# Working through a minibinder for a DUF1801 domain protein, swap by swap

The target is a DUF1801 domain-containing protein from Candidatus Lokiarchaeota archaeon, and the binder is a 93-residue minibinder.

Target sequence: MEKKYSRETQIKIEKFLNFLESWEDLFSISINYYVGGWAIFLREKNMFPRSIVVFSPYDSDYCSIKSFEISFDKNTKEIFTELYNKENIKGLNALFIELKEVIYGKDIINTIKRKQ

Starting binder sequence: QKKFSKKFQKSIRKILKMNKLIADEIKDFVDKAADDDDDDDEDIKIMKELIPELKEALDEVLSQGPEEITKEQFNKVRSIPRRLVRLVLKRIQ

Predicted complex (target, then binder):
């Protein structure tokens, strides 16, 4: 049975897709739906091999952002190593500001600084 | 040569400017590794060579007037940060 999401969730996803329209030159963008929420994945095309993931519970004003370095083990299986995690971002304005900062490289800079 | 949309050029330039900051952070990392007698490490030698190359390439592209950055220029310059960041993260982990 197909899971149906509310109008609030549809509007939020549409706002994300509008925001991300310009970024498709740099990222492969996909949406996945889960029992507890939905996620947008931005996989960097031609630069640092990383994935940026925005997760939202259904009908929630909150989101989280995570980013991962993508590497491969001996069996060519993808390994995701966390670079960044920010939870409980309230509202789309704050989320888009934070997402831009991560896209620009905040996750990489923060990771380098943490290990010094 | 294809250019990014006019409204996206500001974001492209900011990404490139942030790469200069990343290069500075990597330089600090490399300088500390050299102090720990790691200067014979091949990855450190590669990073030492790539950092000034990246900064010079970024300065050249960023010196252009507004809305002049092409997708080819962006992709060519961004290949250097790809190598640098992977080397740094390999060593940090």
């Amino acid at each position: 049975m197909e899971k149906k999401y509310s109008r609030e969730t549809q509007i939020k996803i549409e706002k994300f897709l509008n925001f991300l329209e310009s970024w498709e030159d740099l990222f492969s963008i996909s949406i996945n739906y889960y029992v507890g929420g939905w996620a947008i994945f931005l996989r960097e095309k031609n630069m640092f091999p990383r994935s940026i993931v925005v997760f939202s519970p259904y009908d929630s004003d909150y989101c989280s952002i995570k980013s991962f370095e993508i590497s491969f083990d001996k069996n060519t299986k993808e390994i995701f190593t966390e670079l960044y995690n920010k939870e409980n971002i309230k509202g789309l304005n704050a989320l888009f500001i934070e997402l831009k900062e991560v896209i620009y490289g905040k996750d990489i800079i923060n990771t380098i600084k943490r290990k010094q | 040569q294809k250019k990014f949309s006019k409204k996206f050029q500001k974001s492209i330039r900011k990404i490139l400017k942030m790469n200069k900051l990343i290069a500075d952070e990597i330089k600090d990392f490399v300088d500390k590794a050299a102090d720990d007698d790691d200067d014979d490490d091949e990855d450190i030698k590669i990073m030492k060579e790539l950092i000034p190359e990246l900064k010079e390439a970024l300065d050249e592209v960023l010196s252009q007037g507004p809305e002049e950055i092409t997708k080819e220029q962006f992709n060519k310059v961004r290949s250097i940060p790809r190598r640098l960041v992977r080397l740094v993260l390999k060593r940090i982990q």

Nobody has measured binding here: the structures and the effects described below all come out of a structure prediction model.

## Helix 3 against the Asn46–Pro49 loop, and the end of helix 1

Quick pass on P81L: it seems to help binding, by the model's prediction. Position 81 is on the binder's helix 3, where Pro81 has no lasting contact with the target. Leu81 rests against the target's Phe48. Near the other end of the interface, the binder's Ser5 picks up hydrogen bonds to the target's Asp25, and Lys7 pairs with Glu21. In exchange, Lys71 gives up its salt bridge with Asp25, and Phe8 loses touch with Ser22. The likely reason for the gain is that leucine offers the aromatic Phe48 a greasy partner. P81L is carried forward and becomes the running best.

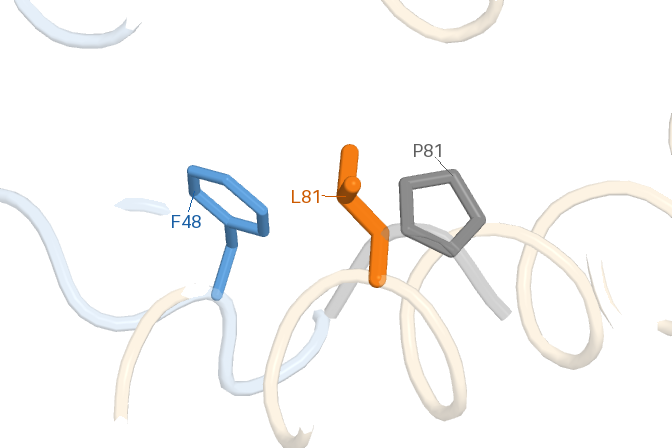
Close-up of P81L beside the target's Phe48, with the old side chain in gray, the new one in orange and the target's residue in blue. Dashes in these pictures mark polar contacts in a single prediction; some don't hold up in repeat predictions, and the text doesn't count them.

K32F was evaluated for its effect on binding to the target, and the predicted call is neutral against the running best. Lys32 sits near the end of helix 1 and only grazes the target's Gln116. Phe32 loses even that and finds nothing to replace it. With so little contact before or after, a flat result is unsurprising. The swap is not kept.

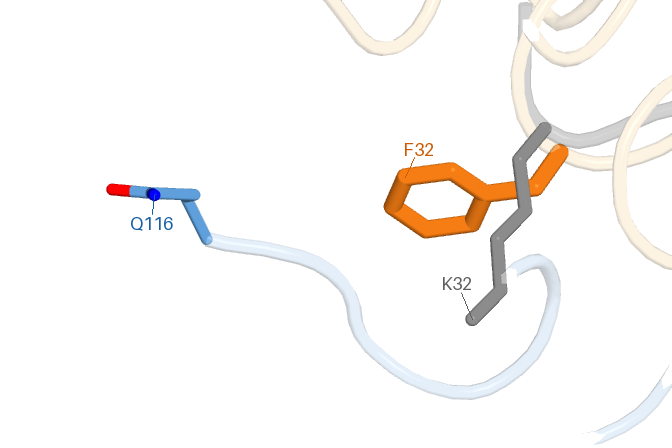
Close-up of K32F, with the target's Gln116 drawn.

Predicted binding of this binder to the target, given R78F, drops below the running best. On helix 3, Arg78 forms a salt bridge with the target's Glu44 and lies along Phe48, although the target's Arg50, a like charge, is close by. Phe78 keeps no lasting contact at all. Leu81 also comes away from Phe48, and Glu25 from Ile109. New salt bridges appear from Lys71 to Asp25 and from Arg86 to Glu69, but they don't rescue the prediction. The probable cause is that phenylalanine has no charge to pair with Glu44. Arg78 stays.

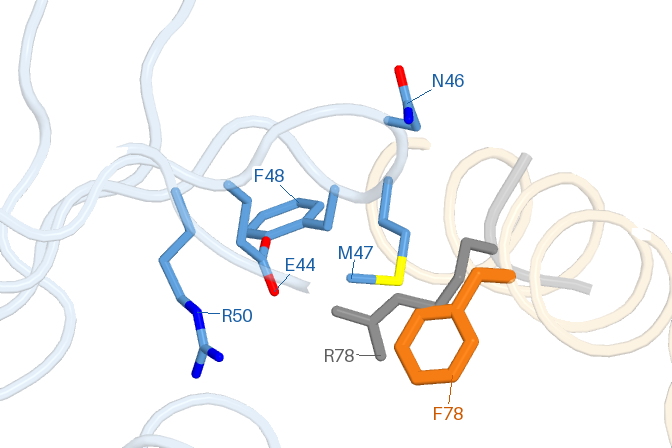
Close-up of R78F, with the target's Glu44, Asn46, Met47, Phe48 and Arg50 drawn.

Quick pass on N75V/R78L: the pair seems to hurt binding, as predicted against the running best. Both positions are on helix 3. Asn75 has only a light touch on the target's Asn46, and Val75 has no lasting contact. Leu78 does better than Phe78 did, since it lies against Asn46 and Met47, but the salt bridge with Glu44 is gone again. Ser5 also loses its hydrogen bonds to Asp25, and Phe4 its contact there, while Arg86 gains a salt bridge with Glu69. Losing the charge at 78 is again a plausible reason, though this mutant can't separate the two swaps. Neither is kept.

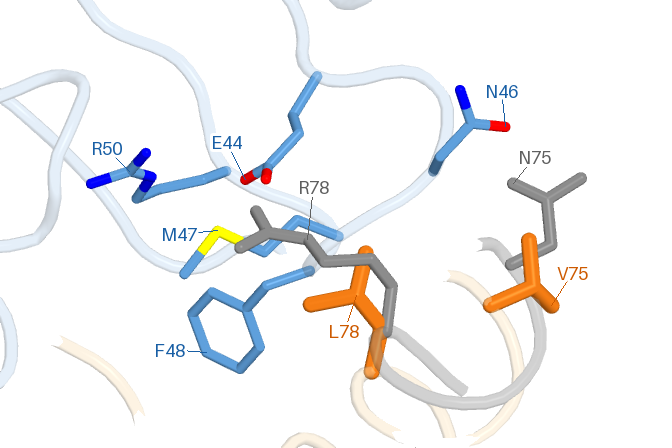
Close-up of N75V and R78L, with the target's Glu44, Asn46, Met47, Phe48 and Arg50 drawn.

## Along helix 1

K7L/K32S was evaluated for its effect on binding to the target, and the predicted call is neutral. Lys7, at the start of helix 1, forms a salt bridge with the target's Glu21 and rests on Ser22. Leu7 keeps the Ser22 contact but can't make the salt bridge. Ser32 loses the faint touch on Gln116, while Arg86 gains a salt bridge with Glu69. The exposed pairing at Lys7 may be worth little here, though the Arg86 gain could also be masking a small loss. The running best is unchanged.

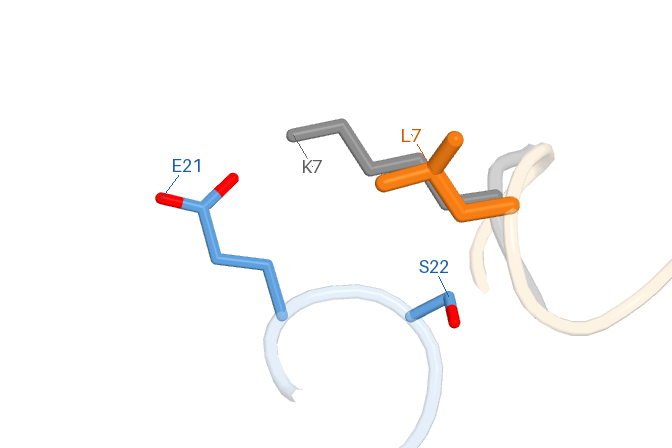
Close-up of K7L, with the target's Glu21 and Ser22 drawn.

Predicted binding of this binder to the target, given F8V/I15V/I22V/E25H, drops a long way below the running best. All four positions line helix 1. Phe8 covers the target's Trp23, Asp25 and Leu26, whereas Val8 reaches only Ser22 and Asp25. Val15 holds on to Tyr104 and adds Trp23, Val22 trades Ile108 for Ile109, and His25 keeps Glu25's contacts with Ile109 and Lys113. Leu21 and Phe29 gain contacts with Ile109 and Ile112, while Met18 loses Gly105. A fair inference is that three trimmed hydrophobic side chains fill the surface less well, but no single swap can be blamed. All four are dropped.

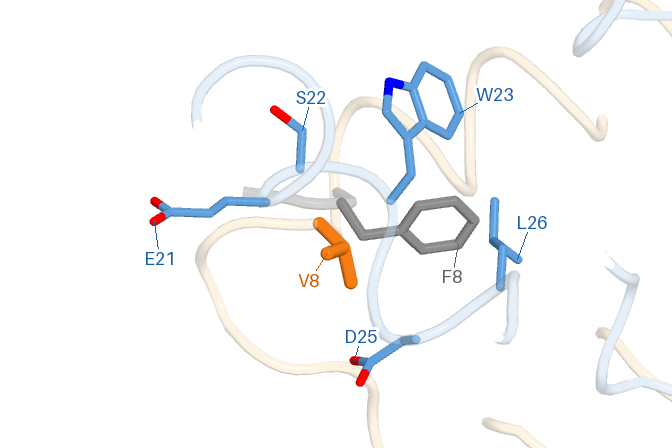
Close-up of F8V, with the target's Glu21, Ser22, Trp23, Asp25 and Leu26 drawn.

Quick pass on S11Y/L21M/R86M/I92E: the set seems binding-neutral by prediction. On helix 1, Ser11 touches the target's Trp23, and Tyr11 adds Ser22. Met21 firms up a weak contact with Ile109. On helix 3, Met86 stays against Pro49 just as Arg86 did. In the tail, Ile92 rests on Lys115 and Glu92 doesn't, though the backbones of Leu89 and Arg91 now hydrogen-bond to Lys115. Glu25 loses Ile109. Gains and losses may simply cancel, and the contacts don't say which swap does what. None is kept.

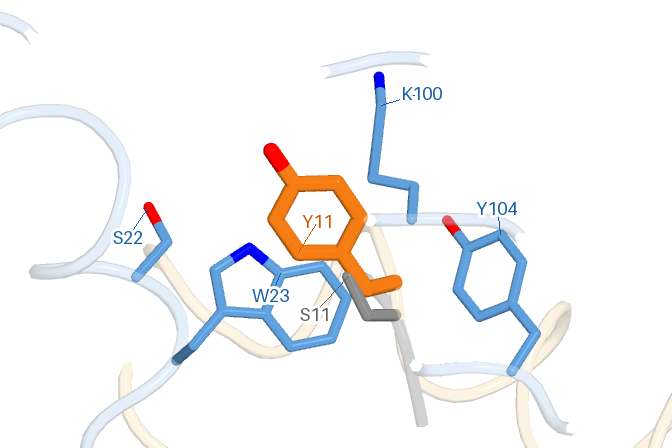
Close-up of S11Y, with the target's Ser22, Trp23, Lys100 and Tyr104 drawn.

## Arg82, and the two ends of the binder

R82I was evaluated for its effect on binding to the target, and the predicted call is neutral. Arg82 sits on helix 3, where its side chain hydrogen-bonds to the backbone of the target's Met47 and lies over Met47, Phe48 and Pro49. Ile82 gives up the hydrogen bond and Met47 but stays on Phe48 and Pro49, and Ile92 gains a contact with Ile112. The hydrophobic contact that survives may be enough to hold the prediction level. Arg82 stays in the running best.

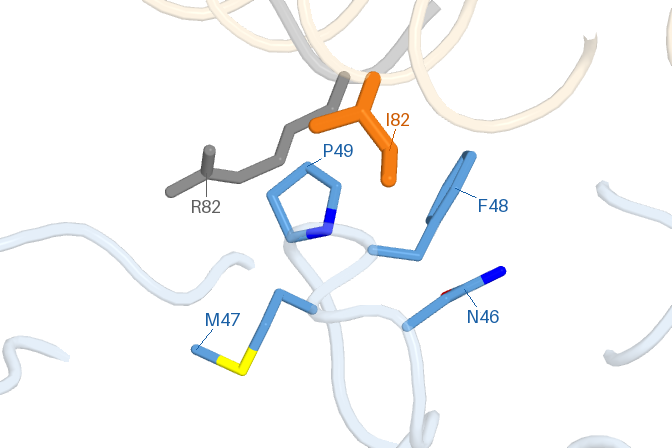
Close-up of R82I, with the target's Asn46, Met47, Phe48 and Pro49 drawn.

Predicted binding of this binder to the target, given I26T/R82K, stays level with the running best. Ile26 on helix 1 rests against the target's Ile112, and the smaller, more polar Thr26 only brushes it. Lys82 keeps all three of arginine's neighbors, Met47, Phe48 and Pro49, but not the hydrogen bond to Met47's backbone. In the tail, Ile92 now reaches Ile112 and Gln93 reaches Thr81, which may offset the weaker contact at 26. Neither swap is adopted.

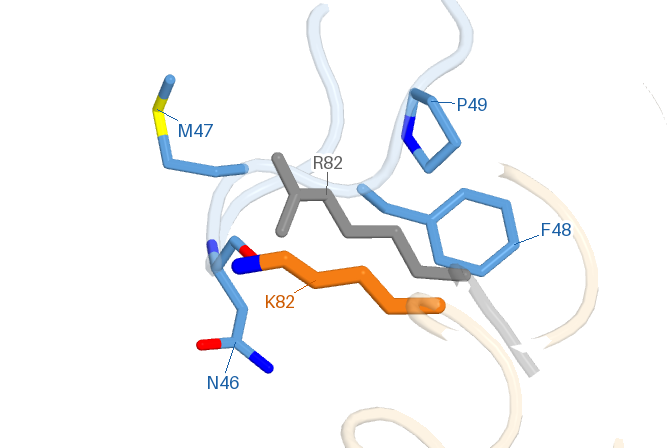
Close-up of R82K, with the target's Asn46, Met47, Phe48 and Pro49 drawn.

Quick pass on F8M/I92K: the pair seems to help binding, again as a prediction. Met8 keeps Phe8's contacts with the target's Trp23, Asp25 and Leu26 and adds Ser22. Lys92 lets go of Lys115. Elsewhere, Ile12 reaches Leu26, Glu25 hydrogen-bonds to Gln116 and Phe29 meets Lys115, while Phe4 leaves Asp25, Lys7 loses Glu21 and Arg82 loses Met47. Methionine is long and hydrophobic enough to cover this patch, which may help, but the two swaps aren't separated. Both are carried forward, joining P81L in the new running best.

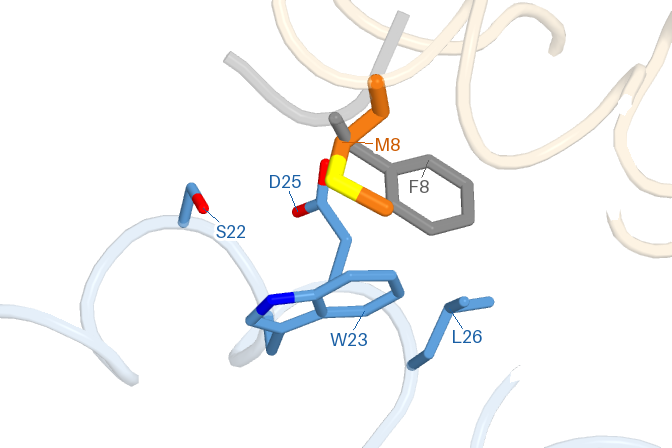
Close-up of F8M, with the target's Ser22, Trp23, Asp25 and Leu26 drawn.

## The Ser22–Leu26 patch and the strand beside it

I12W was evaluated for its effect on binding to the target, and the predicted call is unfavorable. Ile12, on helix 1, rests against the target's Leu26. Trp12 has no lasting contact there or anywhere else on the target. The likeliest reading is that tryptophan is too bulky for the space isoleucine uses. Ile12 stays.

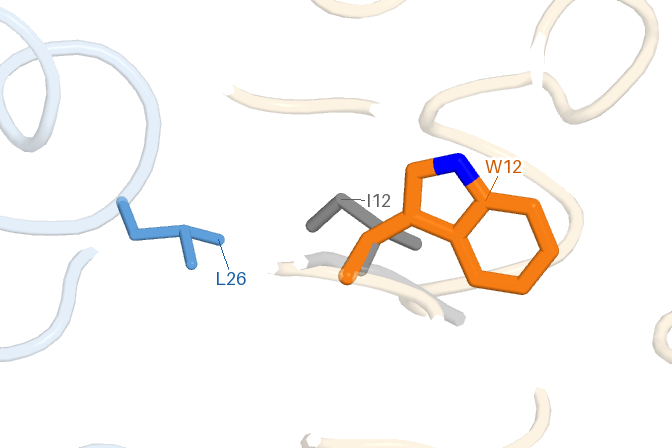
Close-up of I12W, with the target's Leu26 drawn.

Predicted binding of this binder to the target, given S5G/R82K, stays level with the running best. Ser5, in the loop before helix 1, only skims the target's Asp25, and Gly5 doesn't reach it. In this running best, Arg82 has a salt bridge with Glu69, a side-chain hydrogen bond to the backbone of Ile70, and contacts with Phe48 and Pro49. Lys82 turns to Met47 instead, bonding to its backbone and resting on it, and keeps Phe48 and Pro49. Val85 gains Ile108, but Asn75 and Ser79 lose Met47, and Arg86 loses Glu69. Lysine is also long and positively charged, which may be why it substitutes so evenly. Neither swap is kept.

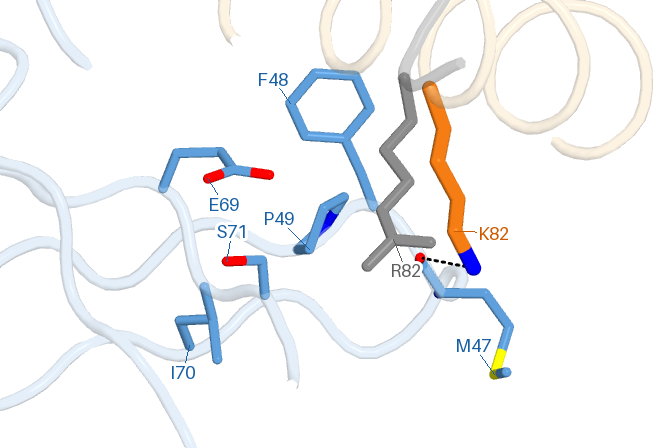
Close-up of R82K, with the target's Met47, Phe48, Pro49, Glu69, Ile70 and Ser71 drawn.

Quick pass on S5P/S11K/E25Y/L89M: the set seems to help binding, on the model's prediction. Pro5 settles against the target's Asp25. Lys11 stays on Trp23 and adds side-chain hydrogen bonds to Ser22, including one to its backbone. Tyr25 gives up Glu25's hydrogen bonds to Gln116 but keeps Ile109, Ile112 and Lys113. On helix 3, Met89 holds Glu69, Leu83 and the backbone bond to Lys115, and adds Thr111. Asn75 and Arg78 also gain hydrogen bonds in the Asn46–Met47 stretch, while Met8 and Ile12 lose Leu26 and Met18 loses Gly105. Broader contact is a reasonable explanation, with the credit shared among the four. All are carried forward.

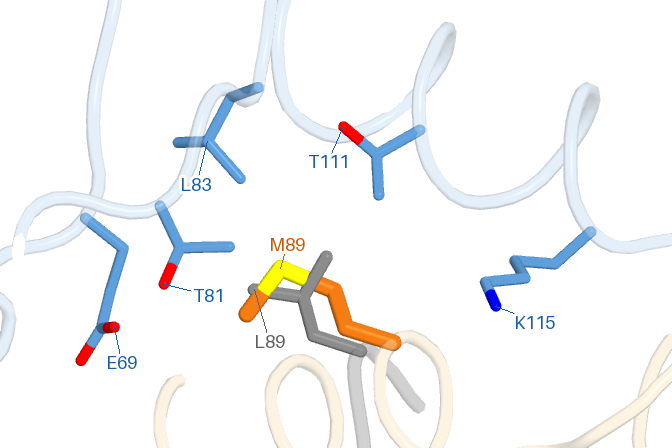
Close-up of L89M, with the target's Glu69, Thr81, Leu83, Thr111 and Lys115 drawn.

K7Q was evaluated for its effect on binding to the target, and the predicted call is neutral. Lys7 now forms salt bridges with the target's Glu24 and Asp25. Gln7, which is uncharged, makes neither and has no lasting contact. As with Leu7, the prediction doesn't suffer, so this pairing looks dispensable. Lys7 stays in the running best.

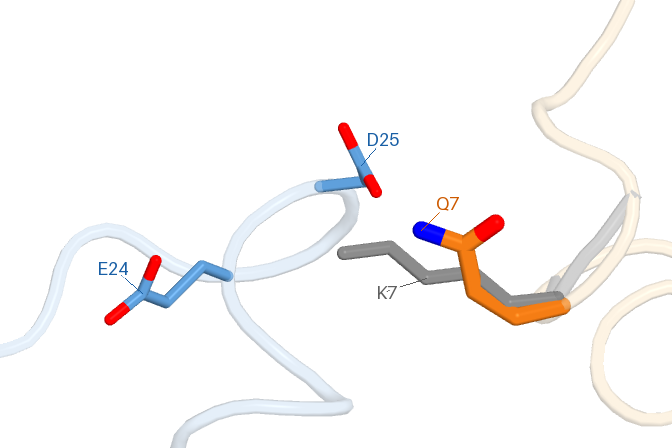
Close-up of K7Q, with the target's Glu24 and Asp25 drawn.

## Back to the Asn46–Met47 loop and the end of helix 1

Predicted binding of this binder to the target, given N75T/S79Y, drops below the running best. Asn75, on helix 3, lies against the target's Asn46 and Met47, and its side chain hydrogen-bonds to Met47's backbone. Thr75 keeps only the Met47 contact. Tyr79 touches Met47, as Ser79 did, but Arg78 loses its hydrogen bond to Asn46 and its contact with Met47. Met8 and Ile12 regain Leu26, which isn't enough. Tyrosine's bulk may be crowding this loop, though the two swaps can't be told apart. Both are dropped.

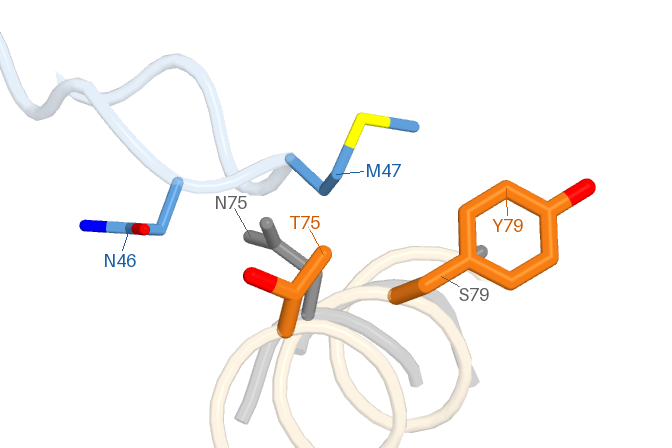
Close-up of N75T and S79Y, with the target's Asn46 and Met47 drawn.

Quick pass on K32N: it seems binding-neutral, as predicted. Asn32 grazes the target's Gln116 just as Lys32 does, so there is little for the swap to change. Lys32 stays.

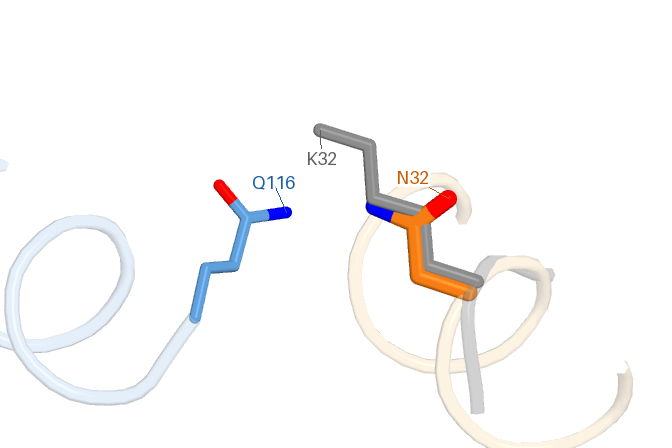
Close-up of K32N, with the target's Gln116 drawn.

The overall best is therefore the mutant carrying S5P/F8M/S11K/E25Y/P81L/L89M/I92K, predicted to be far better than the starting design.

Best binder sequence: QKKFPKKMQKKIRKILKMNKLIADYIKDFVDKAADDDDDDDEDIKIMKELIPELKEALDEVLSQGPEEITKEQFNKVRSILRRLVRLVMKRKQ

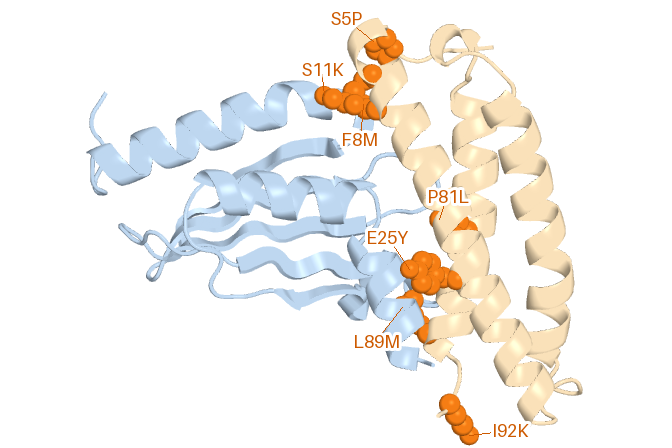
The whole complex, with the target in pale blue, the binder in pale orange and the side chains that differ from the start as orange spheres.

## What this target wants from a binder

The predictions favor a hydrophobic face on helix 1. Position 8 wants a side chain long enough to cover the target's Trp23 and Asp25: methionine arrives in a favorable pair, valine in a very unfavorable set. Keep isoleucine at 12 and avoid tryptophan. Isoleucine at 15 and 22 is the safer choice, though the case against valine rests on that same set. Lysine at 11 and tyrosine at 25 look promising, but only as part of a group.

On helix 3, position 78 wants arginine, for the target's Glu44; phenylalanine fails there alone, and leucine fails alongside N75V. Leucine at 81 suits Phe48, the clearest single gain. Asparagine at 75 and a small residue at 79 look sensible beside Met47, with the doubt that comes from paired swaps. Methionine at 89 belongs to a favorable group.

Other positions are forgiving. Position 82 accepts arginine, lysine or isoleucine, position 7 doesn't seem to need its charge, and position 32 hardly matters. The general caution is to avoid trading a well-placed charge for grease, or adding bulk where a smaller side chain already fits.